Interviewer: How does a small helical binder grip a surface where leucine, methionine and aromatic side chains lie among charged and polar ones? That is the problem at this site on a DUF4254 domain-containing protein from Mycobacteriales.

The target sequence is: MSSELLWEAALSDHNQVLTEYLSYEMDPELVLLYPGVTDVTVPTAAAFHDAATRASALRTETGPADADHADSYHRAVTELTRRWRECEEYGRRLGHSHLPSEDAATLDKTVKLIRHARAAQTEFERASYLDRAQALISAFLTHSALRVSPAARRQLESLATVPALAGPPTRDRVP

The starting 80-residue minibinder is: MSERELLQKVFEALKESLREIGNKDADEKLEEFEEKFEKAFEEAGNFSKLKDIVWKLKRYLMREERENNERRRRRRRRRR

Computed backbone of the complex, before any changes:
């Protein structure tokens, strides 16, 4: 495989890993269900971020400088892809179990309240469940904001202030 | 949500988080990231450039948060 083709394949894989990882920072359900994916105190997330740093350091806008650079980047992205799969798999198995028990209970209740809101038969009942979910997200952020990445923290702050998950859109969603 | 909109939303979130740290070097670096992002965002085609910018900003923010937290811990230890 030519250096240019090797570089292009690595670049595509690198971009795919970024896109997949960003879902765990910006998708409301993934943020609430799997905070361990973005928590750098979790060893698999730490290893993923180390690999991401190495791959990012080799990436250029102008392509490979030579065949050795293309090889090094390809190897770094291969390692990054492996670390991402380990991080995602472990983070999904972990759920909330790596958190202090109070935080785990808080997020557990939040997920259950959102699911109840989705199943609710009246708008009043749905709003009541969502109000409680939003309060719990706020409490989690006050106690453990650093247990998620900065982007995930911002997404949780948005969830705590916007009734986005169960009811009809309100006028406050106007751009 | 389109991938273009997702990348824009992430960039804004990272930008806001960096502004909360609030030091002069971070503000200058943010201006550099904003210029690169805006230019790449206006370009049609492959989103590869936008993803690279987002990754680099993410790495920079994580380093700045770690260093800021370290400085706060050291200041507390020096005070009684």
């Amino acid at each position: 495989m030519s250096s240019e083709l090797l570089w292009e394949a690595a670049l595509s894989d690198h971009n795919q890993v970024l896109t997949e990882y960003l879902s765990y920072e910006m998708d409301p359900e993934l943020v609430l269900l799997y905070p361990g994916v973005t928590d750098v105190t979790v060893p698999t997330a730490a290893a993923f971020h180390d690999a991401a740093t190495r791959a990012s350091a080799l990436r250029t806008e102008t392509g490979p400088a030579d065949a050795d650079h293309a090889d090094s980047y390809h190897r770094a992205v291969t390692e990054l892809t492996r670390r991402w799969r380990e991080c995602e798999e472990y983070g999904r198995r972990l759920g909330h179990s790596h958190l202090p028990s109070e935080d785990a209970a808080t997020l557990d209740k939040t997920v259950k309240l959102i699911r109840h809101a989705r199943a609710a038969q009246t708008e009043f009942e749905r709003a009541s469940y969502l109000d409680r979910a939003q309060a719990l997200i706020s409490a989690f952020l006050t106690h453990s904001a650093l247990r998620v990445s900065p982007a995930a923290r911002r997404q949780l702050e948005s969830l705590a202030t916007v009734p986005a998950l169960a009811g009809p859109p309100t006028r406050d969603r106007v751009p | 949500m389109s991938e273009r909109e997702l990348l824009q939303k992430v960039f804004e979130a990272l930008k806001e988080s960096l502004r909360e740290i609030g030091n002069k070097d971070a503000d200058e670096k943010l201006e550099e990231f904003e210029e690169k992002f805006e230019k790449a965002f206006e370009e049609a085609g492959n989103f590869s450039k936008l993803k690279d910018i987002v990754w680099k900003l993410k790495r920079y923010l994580m380093r700045e948060e770690r260093e800021n937290n370290e400085r706060r811990r050291r200041r507390r230890r020096r005070r009684r």

Designer: It has to cover the greasy patches while giving nearby polar groups suitable partners, and it approaches them with its first and third helices. All structures and outcomes here are computed predictions, not measurements. Each variant is compared with the reference, the best design so far.

Interviewer: What does the binder replacement K51R do?

Designer: By the model, it makes binding far less likely. Lys51, on the third helix, lies against target Asn15 and hydrogen-bonds to Thr19. Arginine keeps the charge, yet the complex has no reliable predicted arrangement. Its broader tip may fit poorly here.

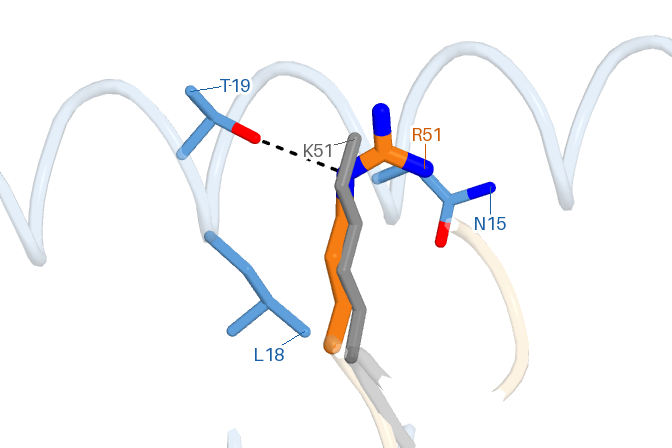
K51R beside target Asn15, Leu18 and Thr19, with the old side chain gray, the new one orange and target residues blue. Here and below, any dashes link polar atoms that lie close in one sampled model; the text goes by what most predictions agree on, which may be fewer bonds.

Interviewer: And V10S, on the first helix?

Designer: This variant is far more likely to bind, by the model, and becomes the reference. Val10 rests on target Leu22 and Met26, while serine keeps only Leu22. Elsewhere, binder Leu6 gains target Leu22 and binder Val54 gains target Leu18, though some other contacts go. A smaller side chain may let the helices settle better.

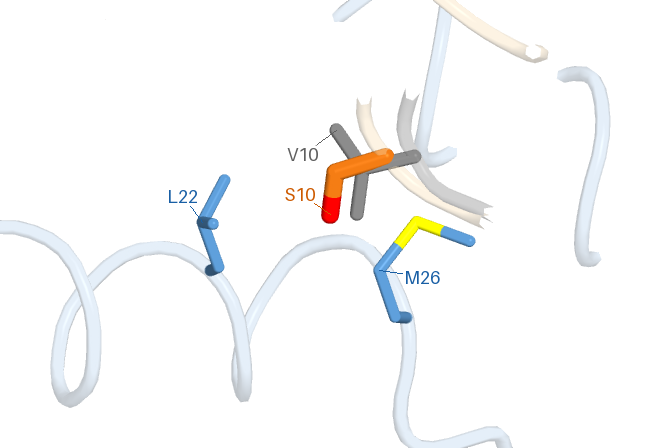
V10S with target Leu22 and Met26.

Interviewer: What about L6A/D52E/R59Q?

Designer: Predicted binding is much less likely. Binder Leu6 covers target Thr19, Leu22 and Met26, and binder Asp52 forms a salt bridge with the target's Arg59. The binder's own Arg59 hydrogen-bonds to target His49 and Thr53. With all three replaced, no dependable pose emerges, and the blame can't be divided.

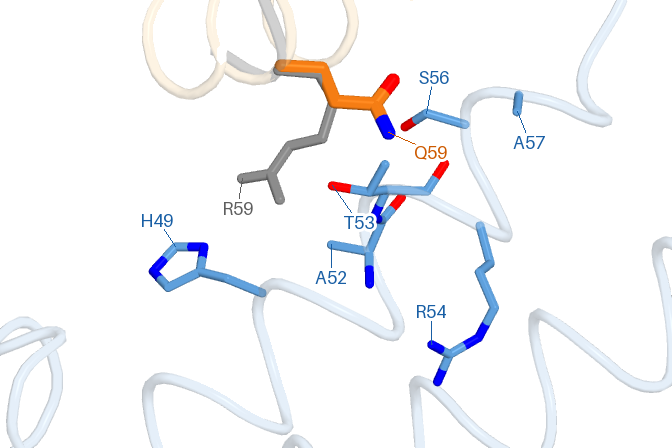
R59Q, overlaid on the earlier pose, near target His49, Ala52, Thr53 and Ser56.

Interviewer: How does L6P/K9Y/K51E fare?

Designer: It too is far less likely to bind, with no trustworthy placement in the model. Binder Lys9 only grazes target Met26, but proline could distort the first helix where Leu6 packs, and glutamate reverses the charge beside target Asn15, Leu18 and Thr19. Either might contribute.

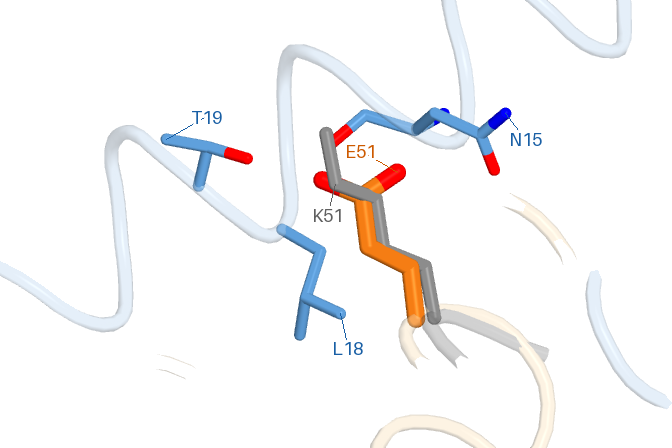
K51E, overlaid on the earlier pose, with target Asn15, Leu18 and Thr19.

Interviewer: What happens with K9R/E20K/K58H?

Designer: The model rates it more likely to bind, so it becomes the reference, with Ser10 retained. Binder Lys20 pairs with target Glu157, where Glu20 paired with Arg153 and Arg154. Binder His58 keeps the lysine's contact with target Tyr21 and trades its salt bridge to Glu25 for packing and a hydrogen bond. Binder Arg9 still just skims target Met26. Both new pairings make chemical sense, but no single replacement can take the credit.

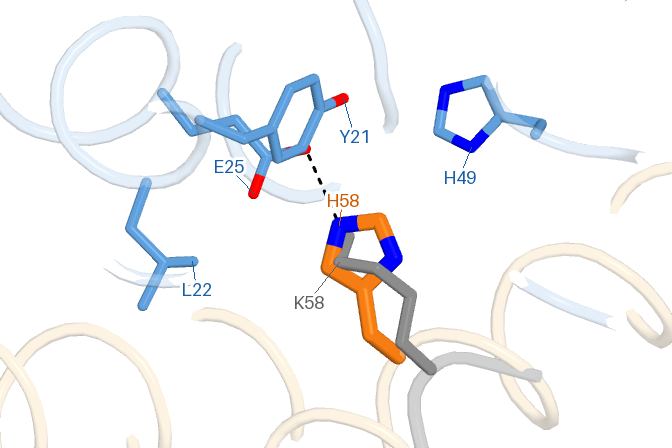
K58H among target Tyr21, Leu22, Glu25 and His49.

Interviewer: What does E3V do?

Designer: Binding becomes far less likely, and the model finds no convincing pose. Glu3, near the start of the binder, hydrogen-bonds to target Thr19, which valine's side chain cannot do. Valine also suits helices less well, so the lost bond may not be the whole cause.

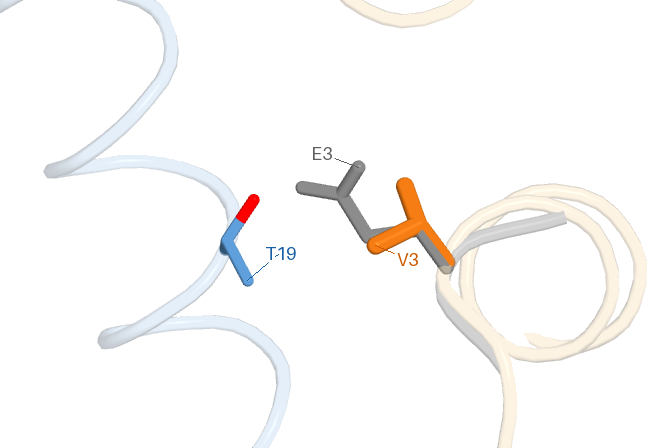
E3V, overlaid on the earlier pose, beside target Thr19.

Interviewer: And E3V/F47N/E65V together?

Designer: Again the prediction is much less likely to bind, without a settled pose. Binder Phe47 has no lasting target contact, while binder Glu65 touches target Pro150 and forms a salt bridge with Arg153. E3V does comparable damage alone, so this says little about the other two.

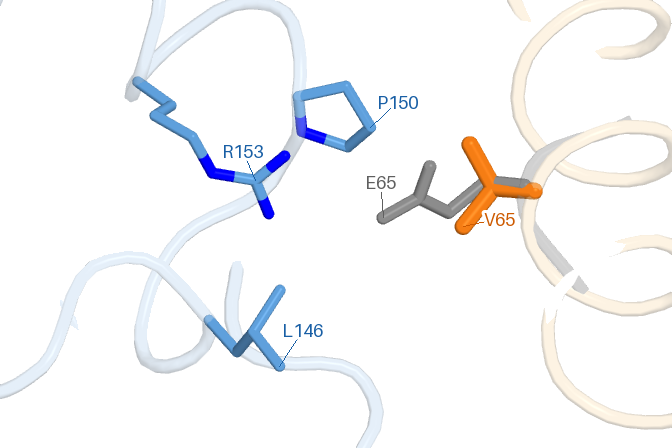
E65V, overlaid on the earlier pose, near target Leu146, Pro150 and Arg153.

Interviewer: What comes of D27M/F47N/K51I?

Designer: It is about as likely to bind, by the model, and the reference stays. Binder positions 27 and 47 make no persistent target contact before or after. Ile51 lies against target Asn15, Leu18 and Thr19 without lysine's hydrogen bond. Binder Glu3 also loses its bond to target Thr19, so that bond alone seems not to explain E3V.

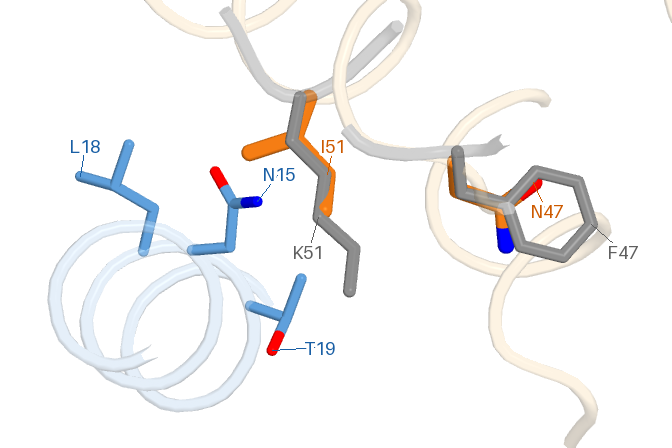
K51I and F47N, with target Asn15, Leu18 and Thr19.

Interviewer: What about E65V alone?

Designer: The predicted chance of binding hardly moves, so it isn't carried forward. Valine gives up the salt bridge to target Arg153 and only brushes Pro150, while binder Ala13 and Leu14 pick up target Ala151. The bridge appears dispensable, or the new packing offsets it.

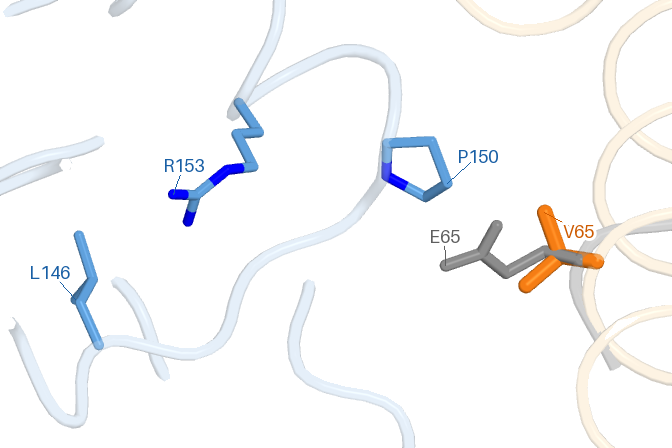
E65V with target Leu146, Pro150 and Arg153.

Interviewer: And E16Q?

Designer: The model sees essentially no change, and the reference stands. Glutamate and glutamine at this first-helix position both lie against target Arg154, suggesting that the contact needs no negative charge.

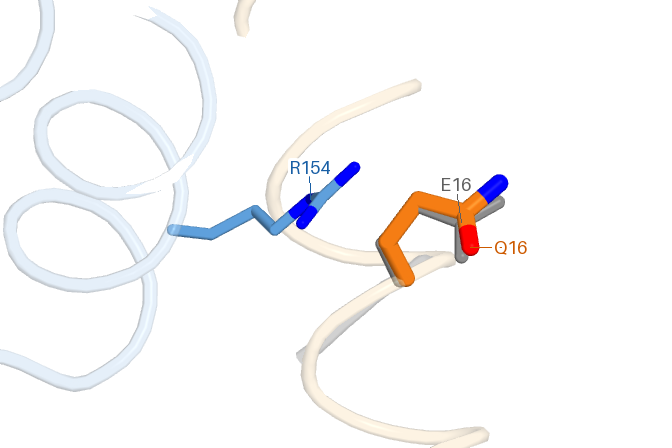
E16Q beside target Arg154.

Interviewer: What does K51I do by itself?

Designer: It is less likely to bind, by the model. Isoleucine keeps target Asn15 and Leu18, but neither it nor binder Glu3 hydrogen-bonds to Thr19. Binder Val54 also leaves target Leu18, although binder Trp55 gains Tyr21 and Leu22. Lysine's slim chain and polar tip seem a better match. The contacts don't clearly explain why adding D27M/F47N cancels the cost.

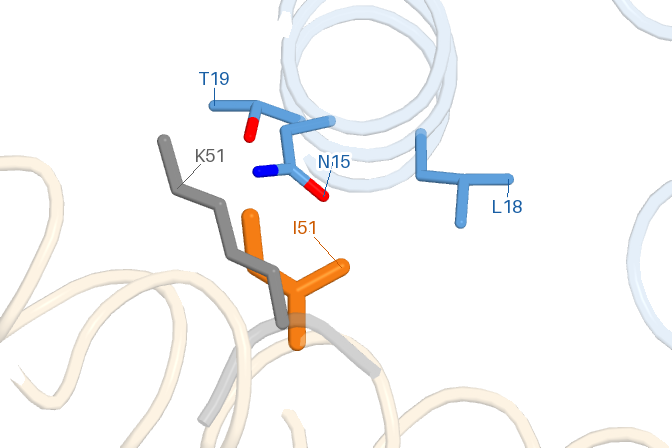
K51I with target Asn15, Leu18 and Thr19.

Interviewer: How about S17N/W55F/R59Q?

Designer: Modelled binding is far less likely. Binder Asn17 preserves serine's hydrogen bond to the backbone of target Pro150. But Trp55, on the third helix, hydrogen-bonds to target His14 and nestles among Val17, Leu18, Phe48, Ala52 and Leu80, whereas phenylalanine, smaller and without the ring NH, reaches only Leu18, Tyr21 and Ala52. Binder Gln59 keeps the bond to target Thr53 but loses His49. Those two losses are plausible causes, though neither is isolated.

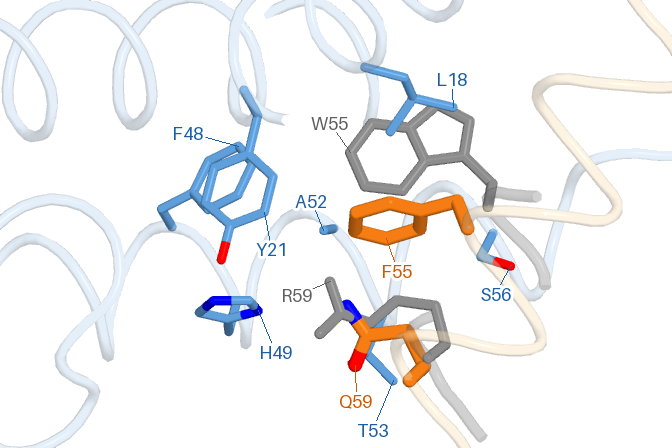
W55F and R59Q with target Leu18, Tyr21, Phe48, His49, Ala52, Thr53 and Ser56.

Interviewer: What happens with L6N/R9F/H58K?

Designer: The model makes it much less likely to bind and cannot place it reliably. Polar asparagine replaces the leucine covering target Leu22 and Met26, phenylalanine takes a position that scarcely meets the target, and lysine returns beside target Tyr21 and Glu25. Earlier references carry Lys58, so I suspect L6N more, without proof.

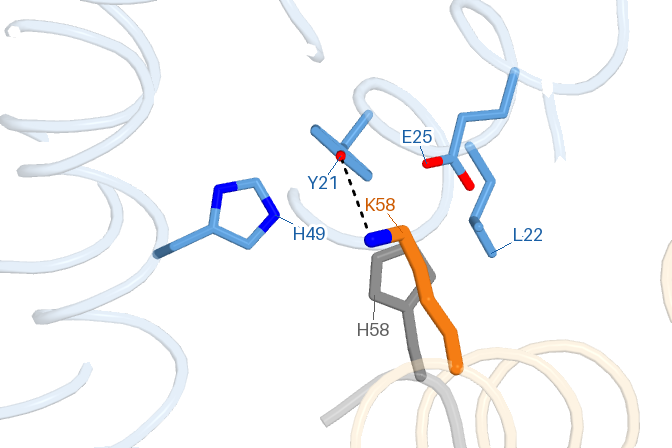
H58K, overlaid on the earlier pose, near target Tyr21, Leu22, Glu25 and His49.

Interviewer: And K20H/K51G/E65Y?

Designer: Its predicted chance of binding falls sharply. Binder His20 swaps the salt bridge with target Glu157 for a hydrogen bond to Arg154, and binder Tyr65 keeps target Pro150 but not Arg153. Gly51 makes only faint contact with target Asn15 and Leu18, loses Thr19 and may loosen the helix. That fits the sensitivity of position 51, though the replacements act together.

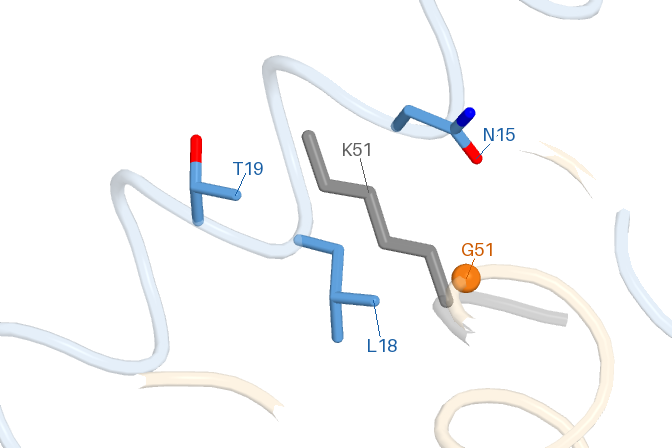
K51G beside target Asn15, Leu18 and Thr19.

Interviewer: What about R9K/H58Y/R59E?

Designer: Far less likely to bind, by the model. Binder position 9 stays marginal, and Tyr58 hydrogen-bonds to both target Tyr21 and Glu25. Binder Glu59, however, loses arginine's bonds to target His49 and Thr53 and hardly reaches the surface. The shorter, oppositely charged side chain may cost more than tyrosine adds.

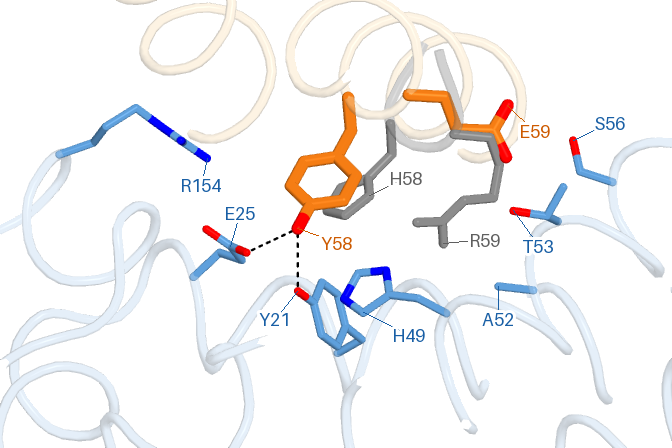
H58Y and R59E with target Tyr21, Glu25, His49, Ala52, Thr53 and Ser56.

Interviewer: How does L7K/S10T/S17K fare?

Designer: Binding is predicted to be much less likely, and the binder docks differently. Lys7 bridges to target Glu25, where leucine merely brushed Leu18 and Leu22. Thr10 meets target Leu18 and Leu22 instead of Leu22 and Met26, and Lys17 leaves target Pro150 for Gln16 and Thr19. Added bulk at 10 or 17 may disfavor the earlier fit.

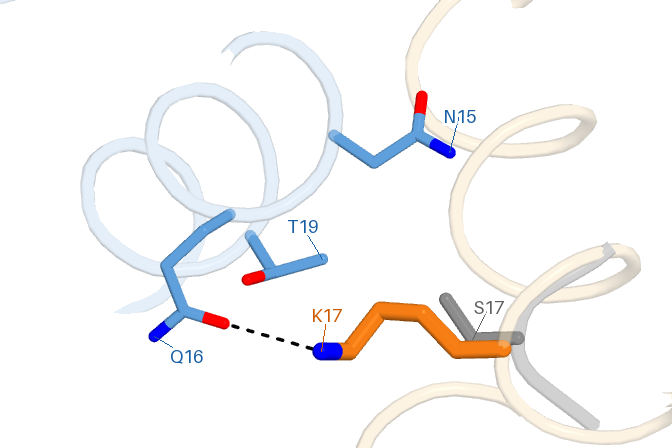
S17K near target Asn15, Gln16 and Thr19, with the old binder overlaid on the new pose.

Interviewer: What does W55P do?

Designer: By the model, it is far less likely to bind, and the pose shifts. Of tryptophan's target partners, from His14 to Leu80, proline keeps only Leu18. It probably both empties that pocket and disturbs the third helix.

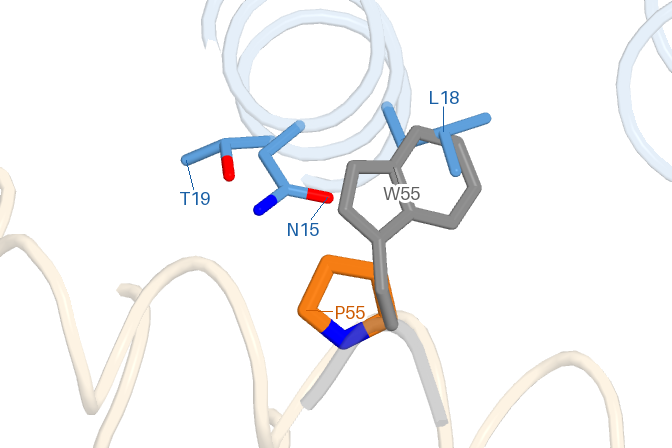
W55P near target Asn15, Leu18 and Thr19, with the old binder overlaid on the new pose.

Interviewer: And S17A?

Designer: The predicted likelihood of binding is about the same, and the reference is kept. Alanine still rests on target Pro150 without serine's hydrogen bond to its backbone, so that bond seems optional.

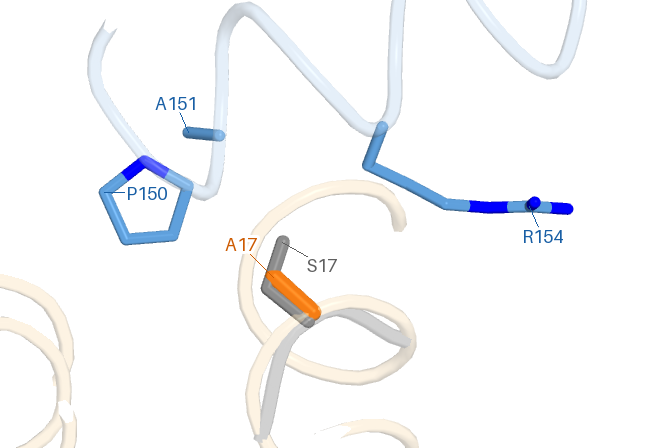
S17A with target Pro150, Ala151 and Arg154.

Interviewer: Which design comes out best overall?

Designer: The one carrying V10S/K9R/E20K/K58H. By the model, it is far more likely to bind than the starting design, and its interface is predicted with confidence.

Its sequence is: MSERELLQRSFEALKESLRKIGNKDADEKLEEFEEKFEKAFEEAGNFSKLKDIVWKLHRYLMREERENNERRRRRRRRRR

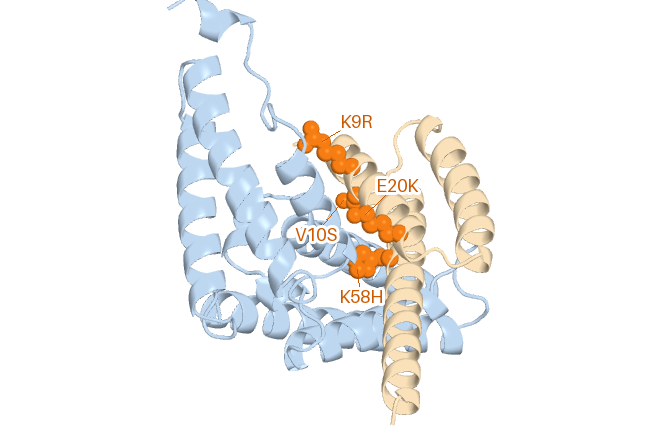
The whole final complex, with the target pale blue, the binder pale orange and side chains that differ from the start as orange spheres.

Interviewer: So what does this target want from a binder?

Designer: On the third helix, the predictions favor tryptophan at 55, filling the pocket by target His14, Leu18 and Phe48, and lysine at 51, reaching target Thr19. On the first, they favor small serine over valine at 10, against target Leu22, and keeping glutamate at 3.

With evidence only from combined replacements, they also favor binder Leu6 over target Leu22 and Met26, binder Arg59 toward target His49 and Thr53, binder His58 by target Tyr21 and Glu25, and binder Lys20 opposite target Glu157. Glutamine at 16, alanine at 17 and valine at 65 are each tolerated. The predictions argue against valine at 3, arginine or isoleucine alone at 51, proline in the contacting helices, and combinations that shorten the side chains at 6, 55 or 59.